User: A proline on a strand of my target, an archaeal ArnR1-like winged helix-turn-helix domain-containing protein, sits among aromatic side chains from my nanobody. How do the two proteins meet?

Target: MRKNRNEVQIIFEFMEEIRDGNSQTSSLLRKVNIPFNKYQELIQQLKDRGMLSVTPDGSKTVLELTDKGKEFLEQYKKFSKMMEKSYGLSL

Starting nanobody: EVKLVESGGGLVQPGGSLRLSCAASGSISSLTQMGWYRQTPGKQRDLVADITSADRIKYGDSVKGRFTISRDNTKNTVYLQMNSLKPEDTAVYYCYGIKGLVNAYWGQGTQVTVSS

Co-folded model of the target and the binder:
């Protein structure tokens, strides 16, 4: 079976890259390795839920996690670490 | 292919009010966010306010409680009501719009001057 990330893994990889300073479209597409249509879906979903803000930078946009987005990412990381330690499950 | 036209700037005394308008035209069906930045000479543009197609609103810290953004979808226009204006609000105000989620467009800017 070819390695595929599940939807949750993709969402949190995407959020981590933004938190770590990768805020532009071309960099995120390359680093998260997702097609452009998936990229657009993630931004729309996260933006609609108040976890992501989209800001202009010249003729392009850059992405930033909101405080809500940062908190959500940190809670996921704590839960993921607990599941690995307690049950051997990778999230 | 998106054109943004600001209006409503001008000279006003401290404590006064102004209302800015930004009308969008062209290929606007996928505009998902519109708003305002402002710039004083020698400084970067600062967020004033924006509004998304899902009606999420964000304000810059220095304008919260004094400025109100709104939109009229039938006219593809956003408005910025600026109350209790201060000399520090003096700037060129730029309308912006985001099309798709990756392209940003800017208006030409309108000057707001708050001076006695």
């Amino acid at each position: 079976m070819r390695k595929n990330r599940n939807e949750v893994q993709i969402i949190f990889e995407f959020m981590e890259e933004i938190r770590d300073g990768n805020s532009q479209t071309s960099s995120l597409l390359r680093k998260v390795n997702i097609p452009f249509n998936k990229y657009q879906e993630l931004i729309q979903q996260l933006k609609d839920r108040g976890m992501l803000s989209v800001t202009p930078d010249g003729s392009k946009t850059v992405l930033e996690l909101t405080d809500k987005g940062k908190e959500f990412l940190e809670q996921y990381k704590k839960f993921s670490k607990m599941m690995e330690k307690s049950y051997g499950l990778s999230l | 292919e998106v054109k943004l036209v600001e209006s409503g700037g001008g000279l006003v005394q401290p404590g006064g009010s102004l209302r800015l308008s930004c009308a969008a035209s062209g290929s606007i069906s996928s505009l998902t966010q519109m708003g305002w930045y402002r710039q004083t000479p020698g400084k970067q543009r600062d967020l004033v306010a924006d509004i998304t197609s899902a009606d999420r609103i964000k304000y810059g810290d220095s304008v919260k409680g004094r400025f109100t953004i709104s939109r009229d979808n039938t006219k593809n226009t956003v408005y910025l009501q600026m109350n209790s204006l201060k000399p520090e609000d003096t700037a060129v105000y730029y309308c912006y719009g985001i099309k798709g989620l990756v392209n940003a467009y800017w208006g030409q800017g309108t000057q707001v001057t708050v001076s006695s």

Advisor: Every binding effect and structure here is computed, not measured. Numbering runs sequentially along each chain, without an antibody scheme.

That proline, target Pro56, lies against binder Tyr37, Tyr96, Ala104 and Trp106. The binder's CDR3 loop pairs backbones with target Ser59 and Thr61, while its Leu101 and Val102 rest on target helices. Binder Gln33 in CDR1 hydrogen-bonds to target Lys47.

User: What happens with binder edits arginine 56 to isoleucine and leucine 101 to tyrosine?

Advisor: Computed binding goes up, making this the current lead. In CDR2, Ile56 gives up arginine's contacts with target Asp48 and Gly50. Tyr101 keeps leucine's packing against target Gln40, Ile43 and Gln44, and its backbone hydrogen bond to target Thr61. The ring may cover that helix better, but neither edit is isolated.

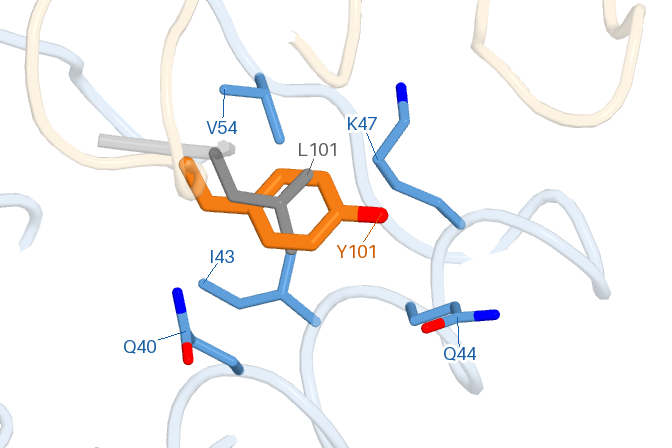
Leucine 101 to tyrosine near target Gln40, Ile43 and Gln44, with the old side chain gray, the new orange and target residues blue. These views use one predicted model apiece and draw its polar contacts as dashes; some don't hold up in repeat predictions, and the text doesn't count them.

User: What about tyrosine 96 to phenylalanine with isoleucine 98 to histidine?

Advisor: The pair is predicted to be highly damaging. In the lead, Tyr96 rests on target Pro56, and Ile98 on target Val54 and Thr61. This candidate cannot be placed reliably, so its contacts offer no explanation.

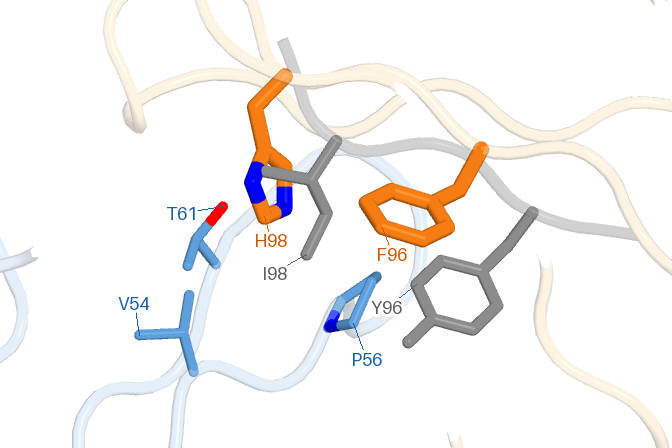
Tyrosine 96 to phenylalanine and isoleucine 98 to histidine, near target Val54, Pro56 and Thr61.

User: And isoleucine 56 to arginine with tyrosine 101 to phenylalanine?

Advisor: Together they are predicted to be neutral, so the lead stands. Arg56 regains its hydrogen bond to the target's Asp48 backbone. Phe101 keeps tyrosine's contacts and adds target Lys47, suggesting the hydroxyl matters little, though the edits could offset each other.

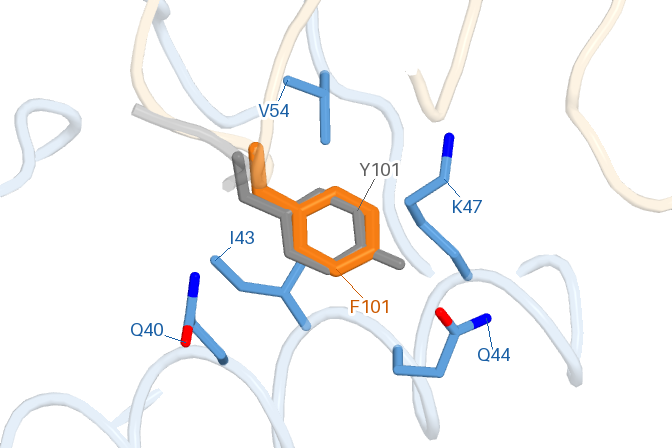
Tyrosine 101 to phenylalanine, beside target Gln40, Ile43, Gln44 and Lys47.

User: How does isoleucine 98 to threonine fare alone?

Advisor: The modelled interaction gets weaker. Thr98 still touches target Thr61 but leaves Val54, and binder Gly100 loses its backbone hydrogen bond to target Gln40. New packing, by binder Thr52 on target Lys47 and binder Tyr101 on target Val54, does not compensate. The smaller, more polar threonine probably covers this patch poorly.

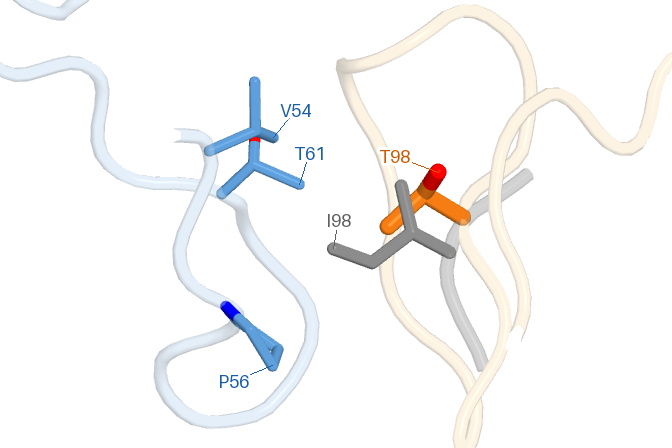
Isoleucine 98 to threonine, with target Val54, Pro56 and Thr61.

User: What of isoleucine 98 to histidine plus alanine 104 to tyrosine?

Advisor: This candidate is far inferior by the score, with no dependable placement. The lead's Ala104 nestles against target Pro56 and pairs backbones with target Ser59. Tyrosine might crowd that spot, or histidine might suit target Val54 less than isoleucine does.

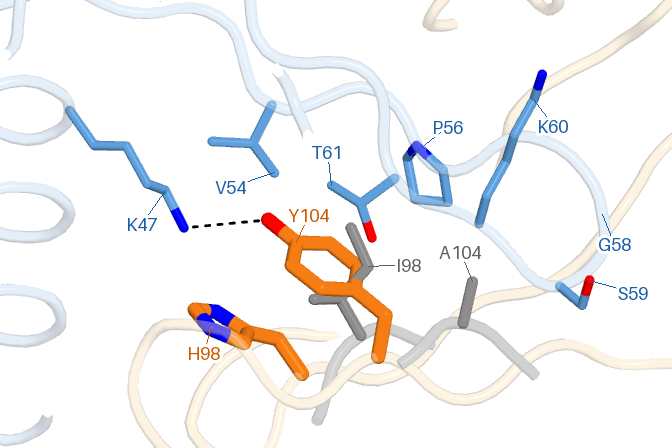
Isoleucine 98 to histidine and alanine 104 to tyrosine, near target Val54, Pro56 and Ser59.

User: How about isoleucine 56 to arginine with asparagine 103 to aspartate?

Advisor: The combination is predicted to be beneficial and becomes the current lead. In CDR3, Asp103 turns a hydrogen bond with target Lys60 into a salt bridge. Arg56 only grazes target Lys47 and Asp48, where isoleucine has no lasting contact. Charge pairing is a plausible cause, though not an isolated one.

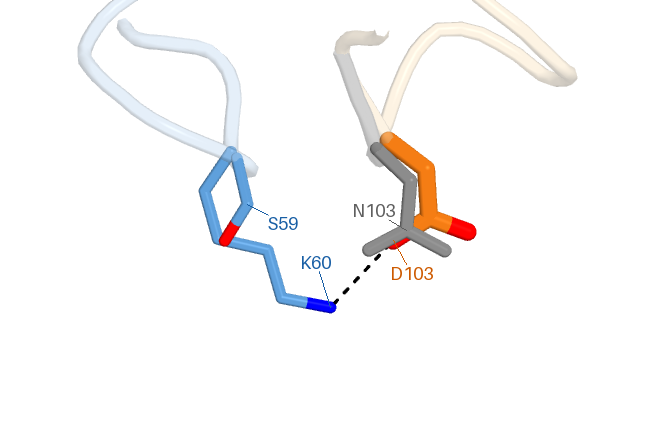
Asparagine 103 to aspartate, beside target Ser59 and Lys60.

User: What does tyrosine 101 to asparagine do?

Advisor: The modelled interaction gets stronger, and Asn101 joins the current lead. Where the ring packs against target Gln44 and Lys47, the amide hydrogen-bonds to them, still touching target Ile43 and Thr61. Binder Thr32 and Thr52 now engage target Lys47, and binder Ala54 meets target Asp48. A compact polar group seems to suit this helix and may let CDR1 and CDR2 settle closer.

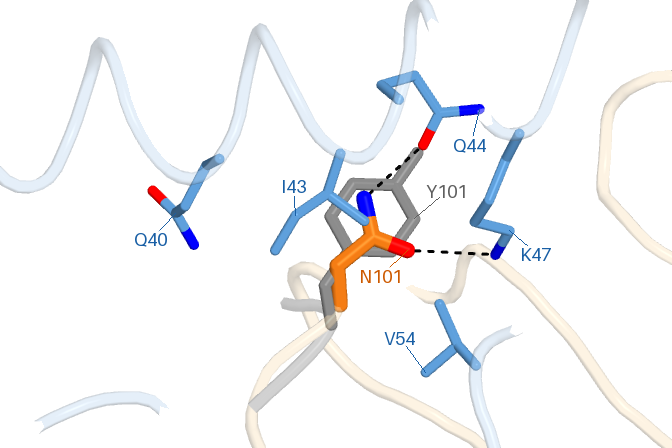
Tyrosine 101 to asparagine, facing target Ile43, Gln44 and Lys47.

User: And valine 102 to glutamate with alanine 104 to tyrosine?

Advisor: Computed binding goes down sharply, and no trustworthy pose emerges. The lead's Val102 sits against target Thr25, Phe36 and Tyr39. Burying a charge there could be costly, as could extra bulk beside target Pro56.

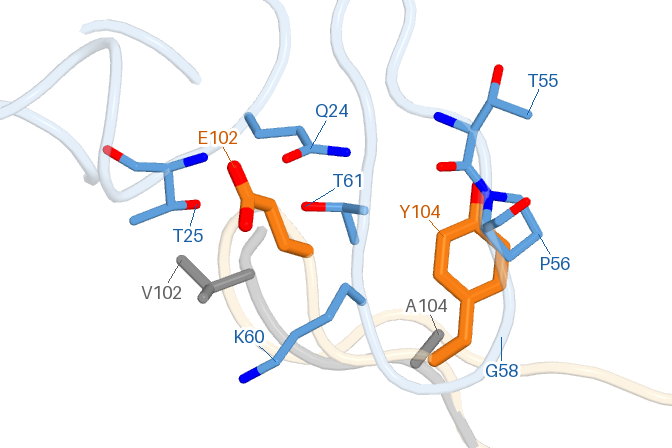
Valine 102 to glutamate and alanine 104 to tyrosine, overlaid on the earlier pose near target Thr25, Pro56 and Thr61.

User: What about asparagine 101 to phenylalanine?

Advisor: It is predicted to be deleterious. Phe101 packs along the target helix but cannot make the amide's hydrogen bonds to Gln44 and Lys47. The contacts from binder Thr32, Thr52 and Ala54 also vanish, supporting the idea that a small amide fits better than a ring.

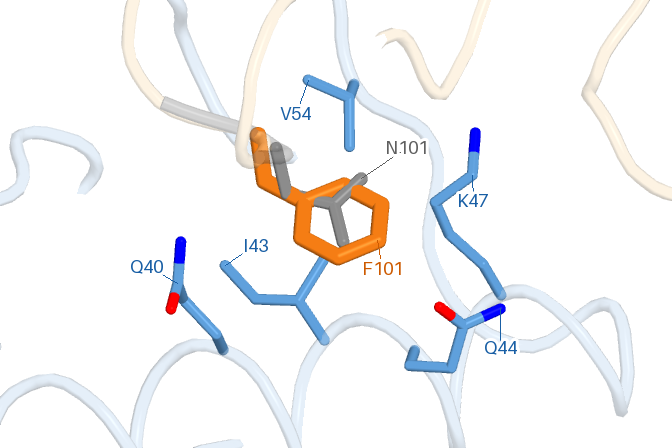
Asparagine 101 to phenylalanine, with target Gln40, Ile43, Gln44 and Lys47.

User: And arginine 56 to asparagine with asparagine 101 to arginine?

Advisor: By the score, that is much inferior. The lead's Arg56 lies on target Asp48, Arg49 and Gly50, which asparagine may not reach, and Arg101 might repel target Lys47. With the pose uncertain, both are conjectures.

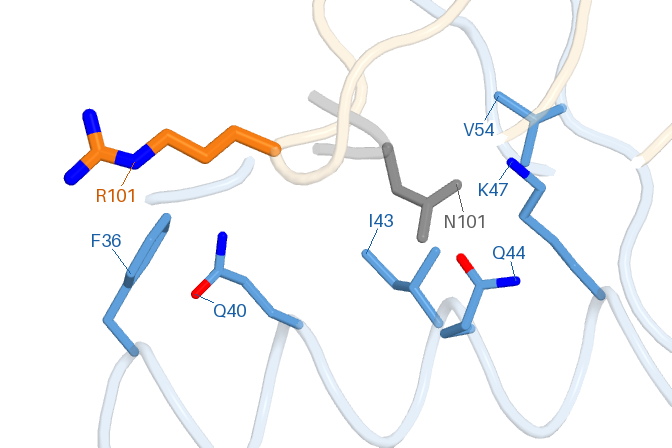
Asparagine 101 to arginine, near target Gln40, Gln44 and Lys47.

User: What comes of threonine 32 to isoleucine with isoleucine 98 to leucine?

Advisor: The modelled interaction gets much weaker. Ile32 loses the backbone hydrogen bond to target Lys47 and merely brushes the helix. Leu98 keeps isoleucine's partners and adds target Pro56, yet binder Val102 loses its backbone pairing with target Thr61. Binder Thr52 and Gly100 lose contacts too, so the altered shapes may displace the loops.

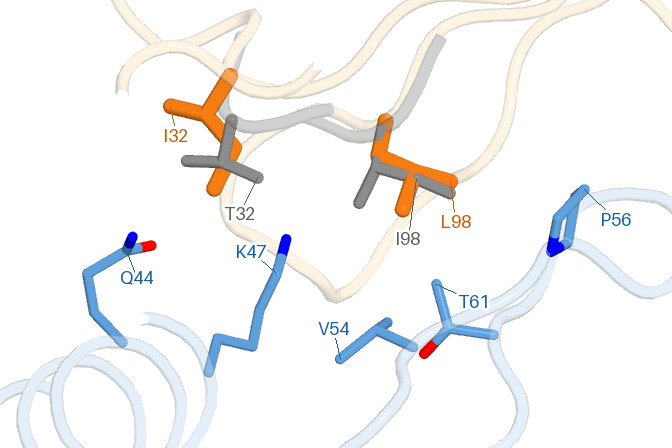
Threonine 32 to isoleucine and isoleucine 98 to leucine, near target Lys47, Val54 and Thr61.

User: And threonine 32 to isoleucine with tyrosine 96 to proline?

Advisor: This is predicted to be severely deleterious. Ile32 trades the bond to target Lys47 for a glancing touch on target Ile43. Pro96 still meets target Pro56, but binder Arg56 leaves target Gly50, and binder Lys58 loses its hydrogen bond to target Ser53. Proline may distort the base of CDR3, though either edit could be responsible.

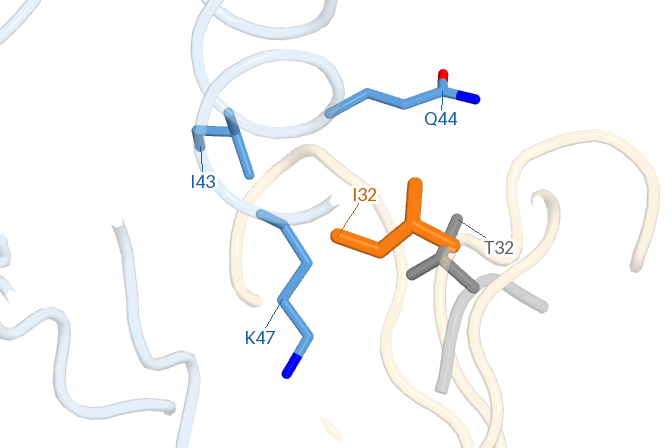
Threonine 32 to isoleucine, beside target Ile43, Gln44 and Lys47.

User: How about asparagine 101 to valine with aspartate 103 to tryptophan?

Advisor: Computed binding goes down. Val101 lies against target Tyr39, Gln40 and Ile43 without the amide's hydrogen bonds. Trp103 leans on target Lys60, which the lead's Asp103 now only skims. Binder Thr32, Gly100 and Val102 lose contacts, so the new packing apparently cannot repay the losses.

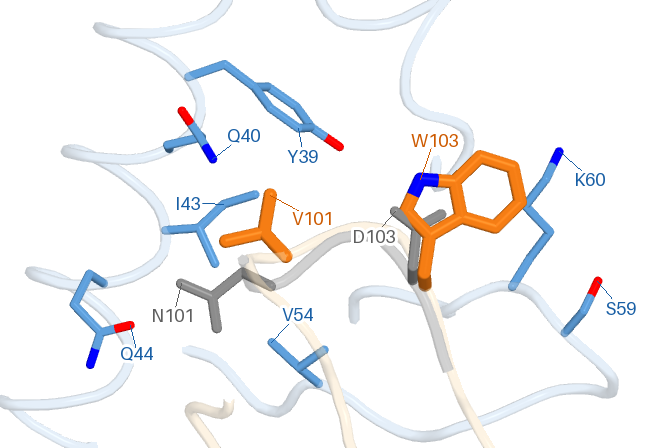
Asparagine 101 to valine and aspartate 103 to tryptophan, near target Tyr39, Ile43 and Lys60.

User: What about glycine 100 to leucine with aspartate 103 to asparagine?

Advisor: The candidate is inferior by the score. Leu100 replaces a backbone hydrogen bond to target Gln40 with packing, while Asn103 stays peripheral. Losing either glycine's flexibility or the charge near target Lys60 could matter.

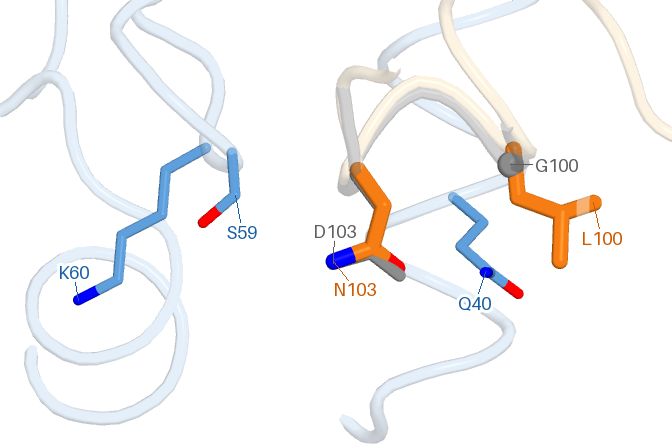
Glycine 100 to leucine and aspartate 103 to asparagine, with target Gln40, Ser59 and Lys60.

User: And glutamine 33 to valine with asparagine 101 to aspartate?

Advisor: They are predicted to be very damaging, leaving the pose unresolved. Both original amides hydrogen-bond to target Lys47, and Gln33 also bonds to the target's Val54 backbone. Neither replacement side chain normally donates hydrogen bonds, which may undo that network.

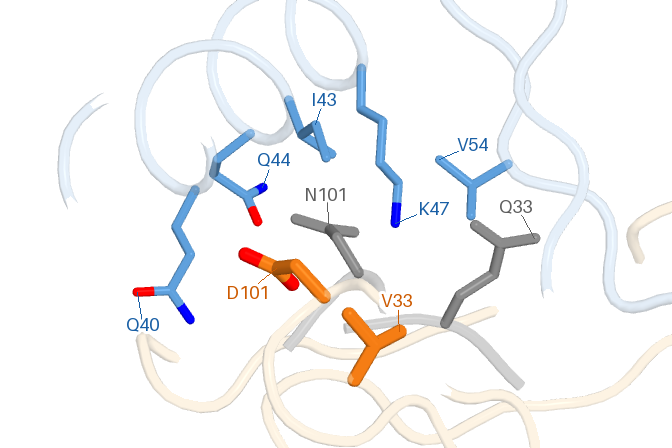
Glutamine 33 to valine and asparagine 101 to aspartate, near target Gln44, Lys47 and Val54.

User: What happens with tyrosine 96 to glutamine and isoleucine 98 to threonine?

Advisor: Computed binding goes down steeply, without a reliable pose. Thr98 is already unfavorable alone in an earlier lead, and removing the ring from target Pro56 may further thin the nonpolar cover.

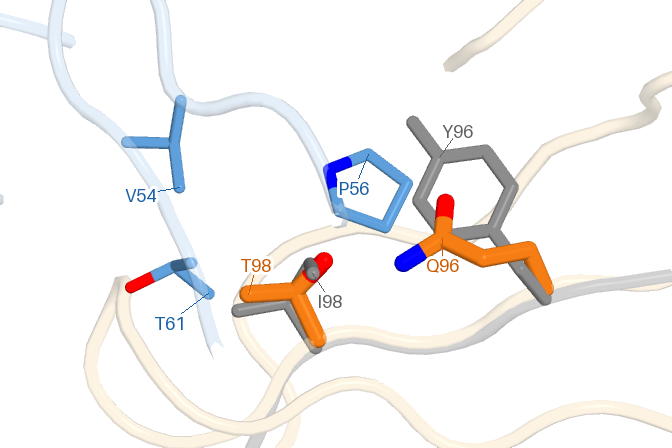
Tyrosine 96 to glutamine and isoleucine 98 to threonine, overlaid on the earlier pose near target Val54, Pro56 and Thr61.

User: And arginine 56 to serine with valine 102 to glutamine?

Advisor: The modelled interaction gets weaker. Ser56 loses arginine's hold around target Asp48. Gln102 keeps the backbone pairing and hydrogen-bonds to target Thr25, but leaves target Tyr39. Binder Thr32, Ala54 and Gly100 also lose contacts, which likely helps outweigh the new bond.

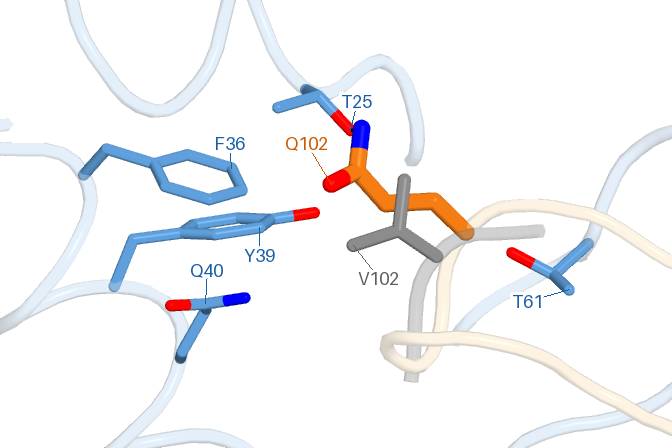
Valine 102 to glutamine, among target Thr25, Phe36 and Tyr39.

User: Which design is best overall, and what does this target want?

Advisor: The current lead, far superior to the start by the score, has a confidently predicted interface. Its net edits are leucine 101 to asparagine and asparagine 103 to aspartate.

Final nanobody: EVKLVESGGGLVQPGGSLRLSCAASGSISSLTQMGWYRQTPGKQRDLVADITSADRIKYGDSVKGRFTISRDNTKNTVYLQMNSLKPEDTAVYYCYGIKGNVDAYWGQGTQVTVSS

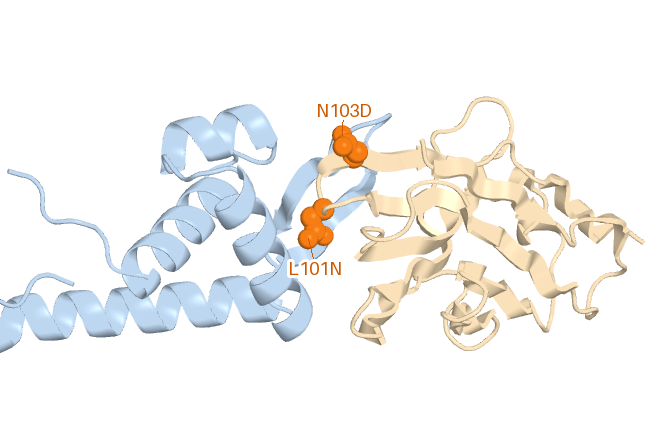
The final complex, target pale blue and binder pale orange, with side chains that differ from the start as orange spheres.

The predictions favor a CDR3 that pairs backbones with target Ser59 and Thr61, supported by well-fitted nonpolar groups: binder Ile98 on target Val54, binder Val102 on target Phe36 and Tyr39, and binder aromatics and small Ala104 around target Pro56. Near target Gln44 and Lys47 they favor amides, most clearly binder Asn101, alongside Gln33. Support for binder Thr32, Arg56, Gly100 and Asp103 comes only from paired edits.

They disfavor rings at binder position 101 and threonine at 98. More tentatively, they argue against bulk at 104, polar or charged groups at 102, and losing the ring at 96.